The target is a YdhG-like domain-containing protein from Microbacterium.

Target sequence: MGTIDDYLTDLDAADRAVIDRVYAIATEEVPDAEQGKGYGMPALVLAGKPLLSVMRAKKHIGVYPFSPEAVAAVAGLLDGHPDISVDKGTIRFQPEHPLPEDAVRALVRARVAQIDAA

Starting binder: DLDLDEIAEAMLGVLFELASAAPKLTPYFNYVMEVAFEAIEKGVSRSFLQKILDEFEKIYKEVKRLGKADEKEVKRRILYLTSLLKKAIAQ

The two are predicted to dock like this:
């Protein structure tokens, strides 16, 4: 069983649905990504490097692409969306206002480009 | 009032930058990143923040011992993070 699959099993239904959605979009965008770990947490991994982790934090869902550059690349797509905020390495959202699909795709594309350039 | 989860996430952002800028120090930052993610998952507490602060103090000593030419920016960012953690622990 995959690391993300195990993580999702322990979540309540609302959190599971919105986190599973982000991972589903990311996997569609990056079919070669595999389930693994990033710094001890469940994550998609590409070419041995962490691509994306999505977790329930106490007050929000956190999206962690392991790259401040990748967050910066999509921050403009998130302007004006309710209950979405960004930090240097984190995108935060609430289940009631999920991330736009195109923002998720752009985020993982930015991280893939960074992984490919290394 | 400081949101402890957001402090842990701000630390991750700085740590990712440090790992990119000073890859020789990545092993020292990996443990701190693992503790930060664990704290985010389980609920950040003062004991988790103190654990992270203790690790930053160890890393700071190691950066001083290594004496690398590029260490000034790394030291500055570590001091920033320790100041932030001390404020959060004190609240």
């Amino acid at each position: 069983m995959g690391t993300i699959d195990d993580y999702l099993t322990d979540l309540d239904a609302a959190d599971r649905a919105v986190i599973d959605r982000v991972y589903a979009i990311a996997t569609e965008e990056v079919p070669d990504a595999e389930q693994g770990k990033g710094y001890g947490m469940p994550a998609l991994v590409l070419a041995g490097k962490p691509l994306l982790s999505v977790m329930r934090a106490k007050k929000h869902i956190g999206v962690y692409p392991f790259s401040p550059e990748a967050v910066a690349a999509v921050a403009g797509l998130l302007d004006g969306h309710p209950d979405i905020s960004v930090d240097k390495g984190t995108i935060r959202f609430q289940p009631e206002h999920p991330l736009p699909e195109d923002a998720v795709r752009a985020l993982v594309r930015a991280r893939v480009a960074q992984i490919d350039a290394a | 009032d400081l949101d402890l989860d957001e402090i842990a996430e701000a630390m991750l952002g700085v740590l990712f930058e440090l790992a990119s800028a000073a890859p020789k120090l990545t092993p020292y930052f990996n443990y701190v990143m693992e503790v930060a993610f664990e704290a985010i998952e389980k609920g950040v507490s003062r004991s988790f923040l103190q654990k992270i602060l203790d690790e930053f103090e160890k890393i700071y000593k190691e950066v001083k011992r290594l004496g690398k030419a590029d260490e000034k920016e790394v030291k500055r960012r570590i001091l920033y993070l320790t100041s932030l953690l001390k404020k959060a622990i004190a609240q």

All structures and binding effects here are model predictions, not experimental findings.

## Trial 1: E17Q, E34S, F37R

Q: Is predicted binding enhanced by the binder mutations E17Q, E34S and F37R?

A: No, greatly diminished, and the model cannot place the binder reliably. In the starting design, E17 on helix 1 forms a salt bridge with target K88. On helix 2, E34 rests on target Y39, and F37 nestles among target Y39, M41, Y64 and F66. With all three changed, no single mutation can be blamed.

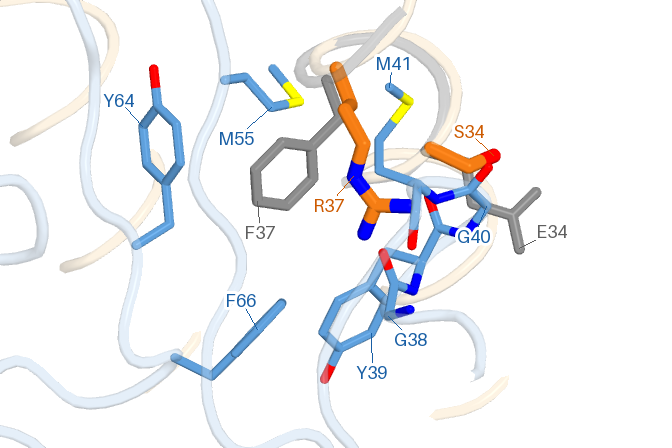
F37R and E34S overlaid on the earlier pose near target Y39, M41, Y64 and F66, with old side chains gray, new ones orange and target residues blue. Throughout, dashed lines are the polar contacts of just the one model drawn; a bond that most other predictions lack is treated as absent in the text.

## Trial 2: F16L, E17S, M33F

Q: Do F16L, E17S and M33F push the modelled affinity up or down?

A: Far down, with no dependable pose. Binder F16 normally lies against target Y39, F66 and P68, which leucine may cover less well. Serine also drops the charge facing target K88, while M33F puts a rigid ring beside target Y39.

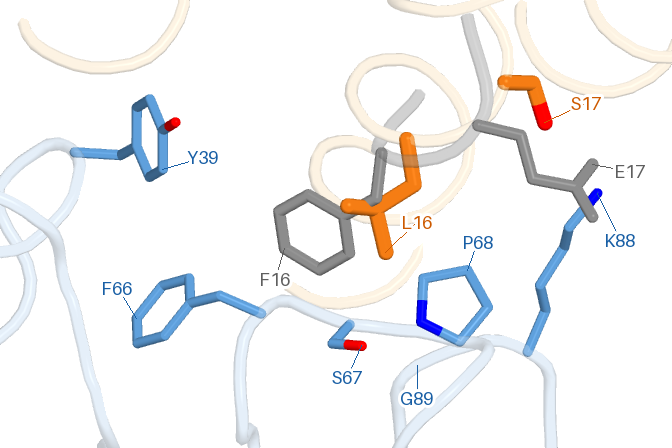
F16L and E17S near target Y39, F66, P68 and K88.

## Trial 3: E34S

Q: Which direction does predicted affinity move with E34S alone?

A: Downward. The short serine only grazes target Y39, where glutamate made real contact. Binder E9 also loses a hydrogen bond to target Y64, and new contacts from binder F16 and D5 apparently fail to compensate.

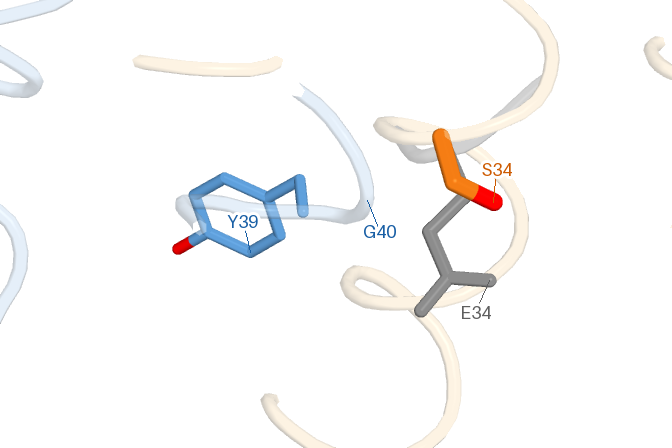
E34S beside target Y39 and G40.

## Trial 4: E17Q

Q: Is the E17Q variant predicted to be the better binder?

A: No, predicted worse. Glutamine is about glutamate's size but neutral, so the salt bridge to target K88 disappears and little contact remains. The charge seems useful in this pose.

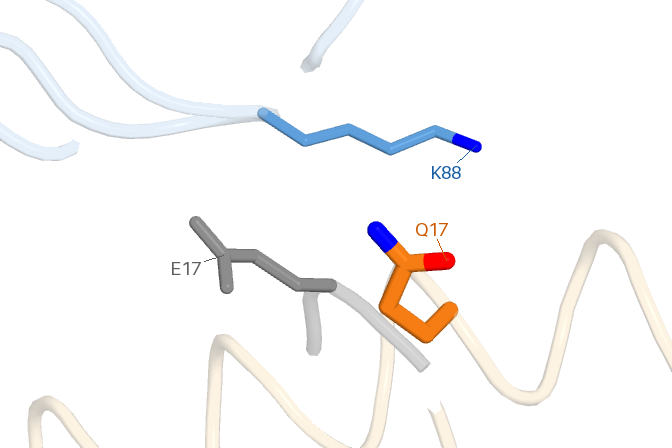
E17Q near target K88, with the old binder overlaid on the new pose.

## Trial 5: E6S, E9D, M33L

Q: Are E6S, E9D and M33L tolerated without loss of predicted affinity?

A: No, much is lost, along with any reliable pose. Binder E6 touched target R92, and M33 touched target Y39. Binder E9 did more, hydrogen bonding to target H60 and Y64 and pairing with R92. Aspartate keeps the charge but may be too short for that network.

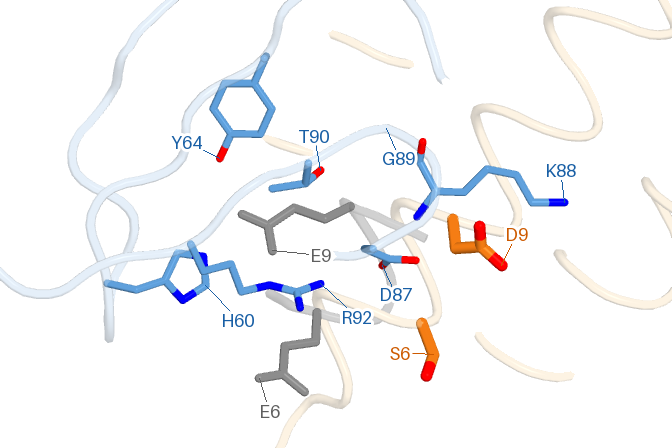
E9D and E6S overlaid on the earlier pose near target H60, Y64 and R92.

## Trial 6: F16Q, N30L, F37D

Q: Do F16Q, N30L and F37D enhance computed binding?

A: No, it falls sharply and the placement is uncertain. Both phenylalanines that met target Y39 and F66 turn polar, plausibly a poor match for those rings. N30L alters another contact with target Y39.

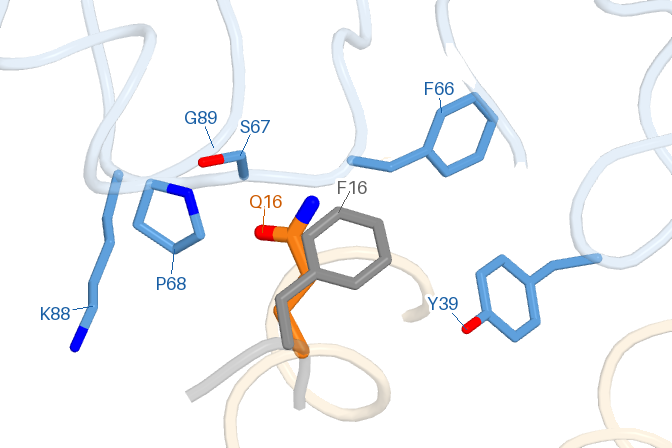
F16Q near target Y39, F66 and P68.

## Trial 7: E9D, G13L, E34Y

Q: Is expected affinity pushed up or down by E9D, G13L and E34Y?

A: Steeply down, with no trustworthy pose. Binder G13 sits just off target P68, K88 and G89, where leucine may not fit. The shortened acid at position 9 and the bulky tyrosine by target Y39 are suspects too.

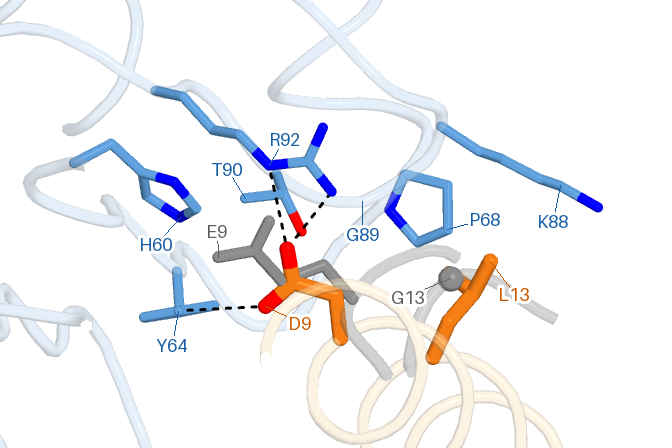
E9D and G13L near target H60, Y64, P68, K88 and R92.

## Trial 8: A10K, L66R, K68H

Q: Which way does predicted affinity move with A10K, L66R and K68H?

A: It stays about put. Binder A10 offered target D87 a backbone hydrogen bond, and lysine makes a salt bridge instead, but binder N30 slips off target Y39. Binder positions 66 and 68 have no lasting target contact before or after. The starting design remains the running best.

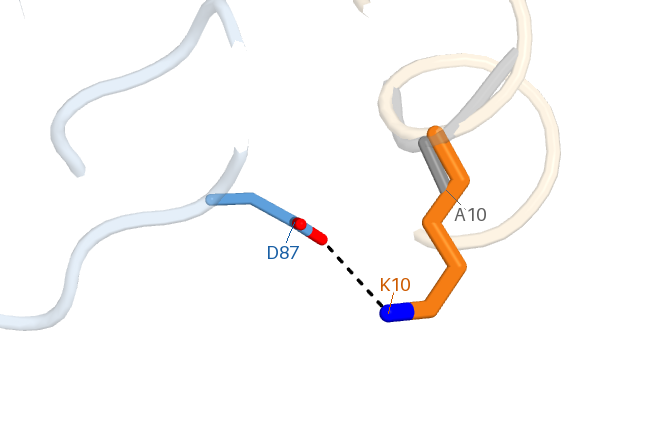
A10K beside target D87.

## Trial 9: E6W, E17S, F37L

Q: Is the variant with E6W, E17S and F37L predicted to bind better?

A: No, predicted worse, in a shifted pose. Tryptophan leans on target K58 rather than R92, and serine gives up the salt bridge to target K88. Leucine keeps target Y39 but loses M41, Y64 and F66, suggesting it cannot fill the ring's space.

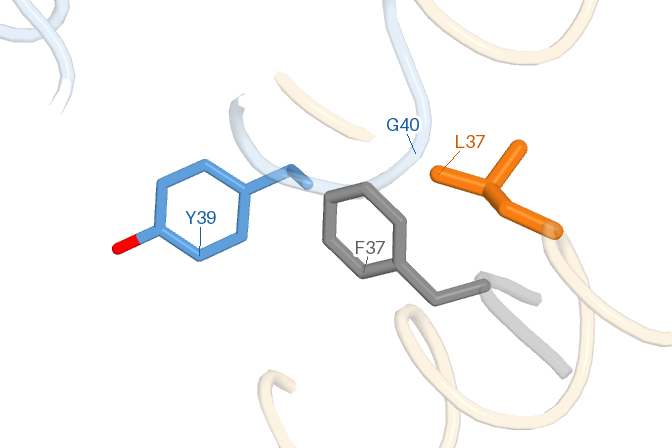
F37L near target Y39 and G40, with the old binder overlaid on the new pose.

## Trial 10: F37R

Q: Is F37R alone tolerated without a drop in modelled affinity?

A: No, the drop is large, and no convincing pose emerges. In the starting arrangement, arginine would probably bury a charge among target Y39, M41, Y64 and F66, a greasy patch suited to phenylalanine.

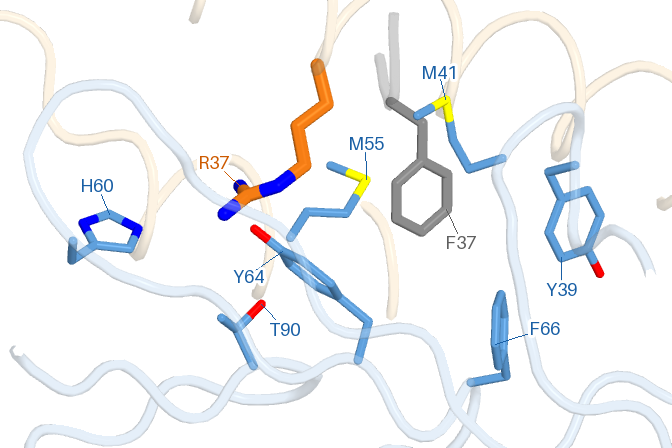
F37R overlaid on the earlier pose near target Y39, M41, Y64 and F66.

## Trial 11: E9W, F16W, F37I

Q: Is predicted binding enhanced by E9W, F16W and F37I?

A: No, severely diminished, with the pose unresolved. Tryptophan cannot reproduce binder E9's charge pairing with target R92, and both phenylalanine contacts with target Y39 and F66 change shape. Crowding may contribute.

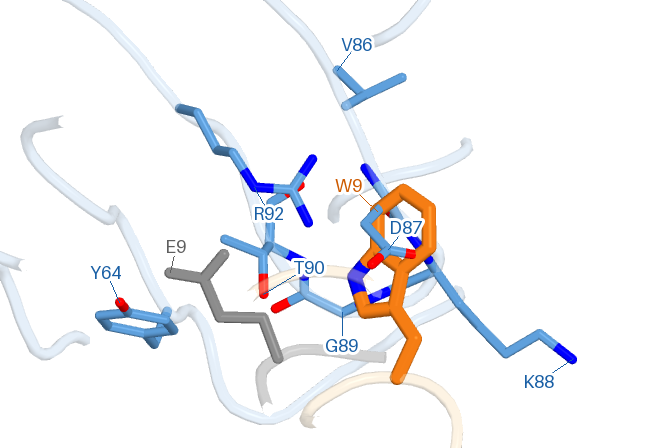
E9W overlaid on the earlier pose near target Y64, T90 and R92.

## Trial 12: D5K, F16L, E34L

Q: Do D5K, F16L and E34L send computed affinity up or down?

A: Far down, again without a reliable placement. Binder D5 hydrogen bonded to the backbone of target K58, and lysine brings positive charge toward an already basic loop. Both leucines replace contacts with target Y39, so the cause is unclear.

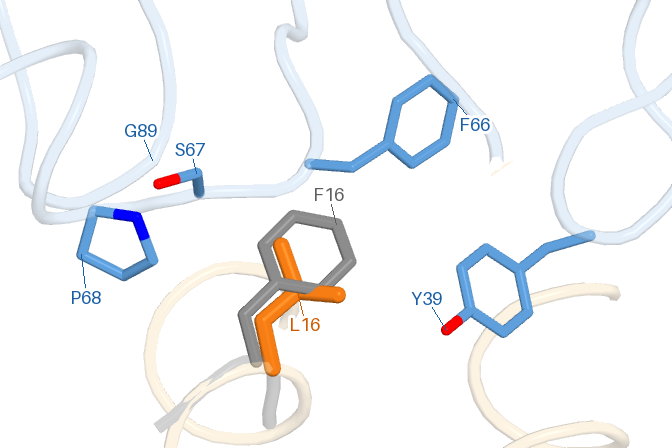
F16L overlaid on the earlier pose near target Y39, F66 and P68.

## Trial 13: E6W, E9D, E41V

Q: Where does predicted affinity go with E6W, E9D and E41V?

A: Downward, and the pose shifts. Aspartate keeps the salt bridge to target R92 but loses the hydrogen bonds to H60 and Y64, consistent with its shorter reach. Tryptophan finds no steady partner, and valine gives up binder E41's contact with target M41.

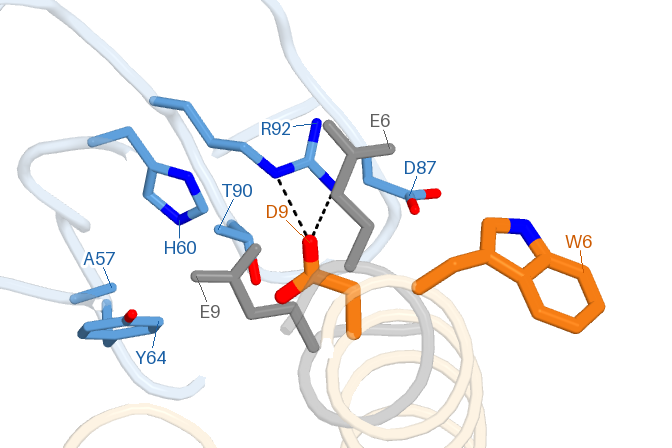
E9D and E6W near target H60, Y64 and R92.

## Trial 14: E6V, L12A, V14S

Q: Is the variant with E6V, L12A and V14S predicted to be the better binder?

A: Yes, predicted far better, and it becomes the running best. Serine hydrogen bonds to target K88, which valine only brushed. Alanine leaves target Y64, and the new V6 scarcely reaches target R92. The pose shifts: binder N30 bonds to the backbone of target Y39, E17 loses its salt bridge, and F37 leaves target Y64. Trimming L12 may permit this reseating, though no mutation is isolated.

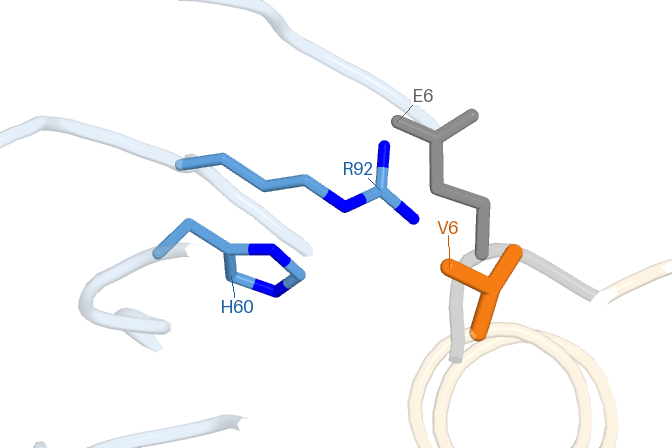
E6V near target H60 and R92.

## Trial 15: E34S

Q: Does the new running best tolerate E34S without losing predicted affinity?

A: No, it loses a great deal. Binder E34 now rests on target G40, which serine hardly reaches, and binder E9 loses target T90. In both poses, the longer side chain seems to support the fit against this target loop.

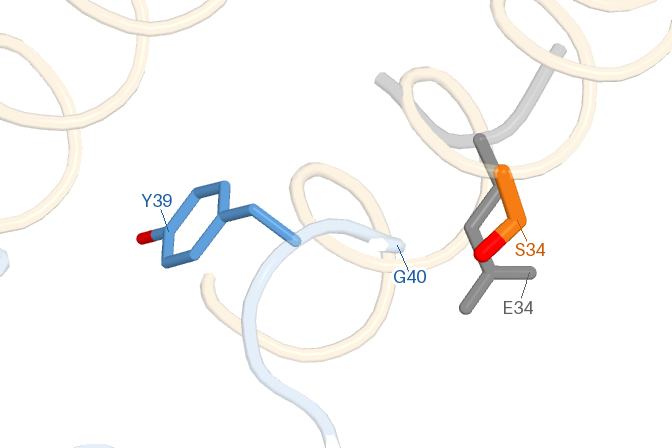
E34S beside target Y39 and G40.

## Trial 16: E17Q

Q: Does E17Q enhance modelled binding in this background?

A: No, it is greatly diminished. Both side chains touch target P68, with no salt bridge at stake. Binder F16 loses target P68 and G89, and E9 loses target T90, but the contacts do not reveal why.

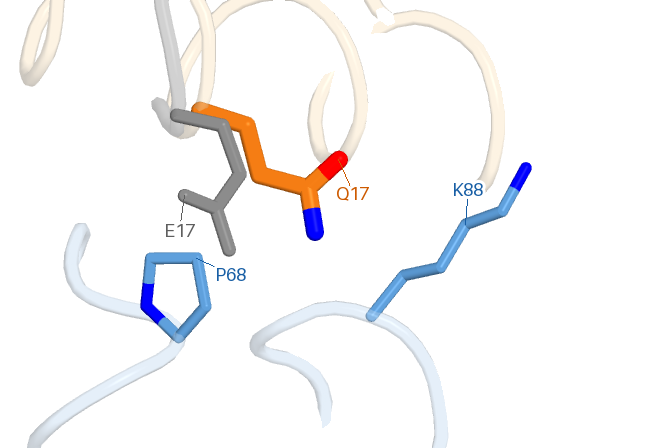
E17Q near target P68 and K88.

## Trial 17: E17Q, T26E, F37R

Q: Do E17Q, T26E and F37R together push predicted affinity up or down?

A: Up, and all three enter the running best. Glutamine moves from target P68 to K88. Binder E26 hydrogen bonds to target Y39, which threonine only skimmed. F37 was touching just target M41; arginine keeps that, adds G40 and bonds to Y39's backbone.

E17Q and F37R each hurt alone, though F37R was tested only in the starting pose. The shift may have made room for arginine, or T26E may offset the others' costs.

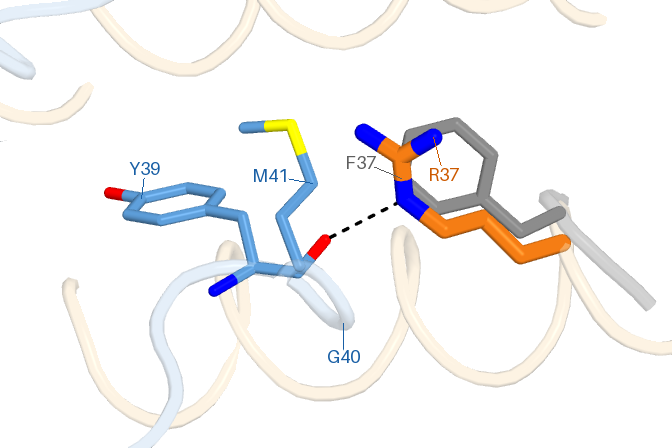
F37R beside target Y39, G40 and M41.

## Trial 18: V6E

Q: Which direction does computed affinity move with V6E?

A: Upward, so the running best regains its original glutamate. Valine had no steady partner, whereas E6 forms a salt bridge with target K59. That apparently outweighs binder D3's lost salt bridge to target K58.

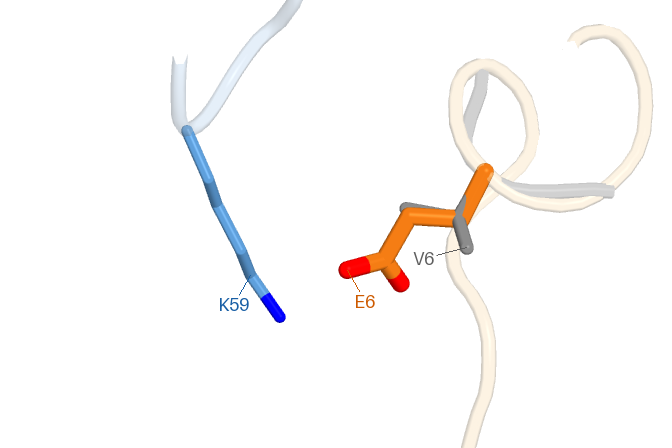
V6E beside target K59.

## Trial 19: L15I, F16S, R37N

Q: Is the variant with L15I, F16S and R37N predicted to bind better?

A: No, predicted far worse. Isoleucine still touches target Y39. Serine bonds to the backbone of target F66 but surrenders the ring's contacts with Y39, Y64, P68 and G89. Asparagine loses arginine's hydrogen bond to the target backbone. Both shorter side chains probably contribute.

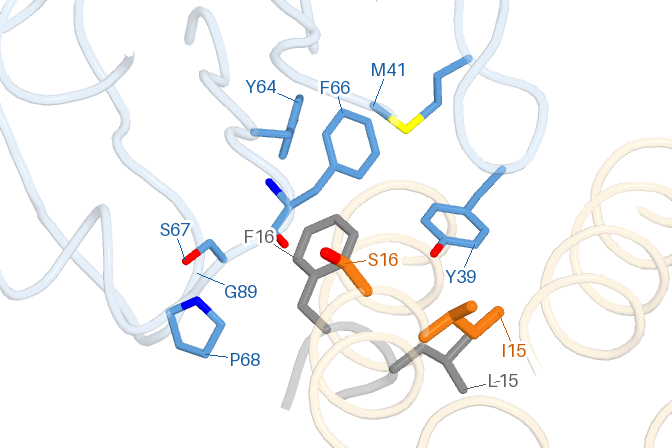
F16S and L15I near target Y39, Y64, F66 and P68.

## What this target wants

The best design overall comes from trial 18 and carries L12A, V14S, E17Q, T26E and F37R. It has a confidently modelled interface and is predicted to bind far better than the start.

Final binder: DLDLDEIAEAMAGSLFQLASAAPKLEPYFNYVMEVAREAIEKGVSRSFLQKILDEFEKIYKEVKRLGKADEKEVKRRILYLTSLLKKAIAQ

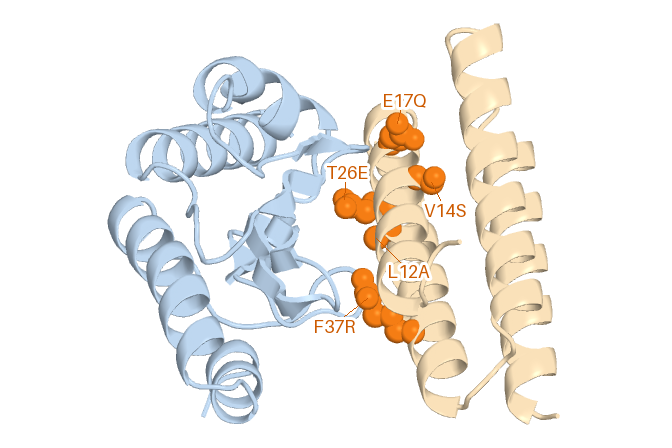
The final complex, with the target pale blue, the binder pale orange and side chains that differ from the start as orange spheres.

The predictions favor two anchors on binder helix 1: a full-length glutamate at 9 for target H60, Y64 and R92, and phenylalanine at 16 for the patch around target Y39, F66 and P68. Every variant replacing either fares worse, though always alongside other mutations.

They also favor acids at binder positions 5 and 6 facing target K58 and K59, and a small residue at 12 combined with serine at 14, which bonds to target K88. Target Y39 is best surrounded, with nonpolar contacts from binder L15, F29 and M33 and hydrogen bonds from E26, N30 and R37.

Avoid shortening binder E34 to serine, and be wary of bulk at 13. Avoid making E17Q or F37R in isolation, since the predictions favor them only together with T26E in the shifted pose.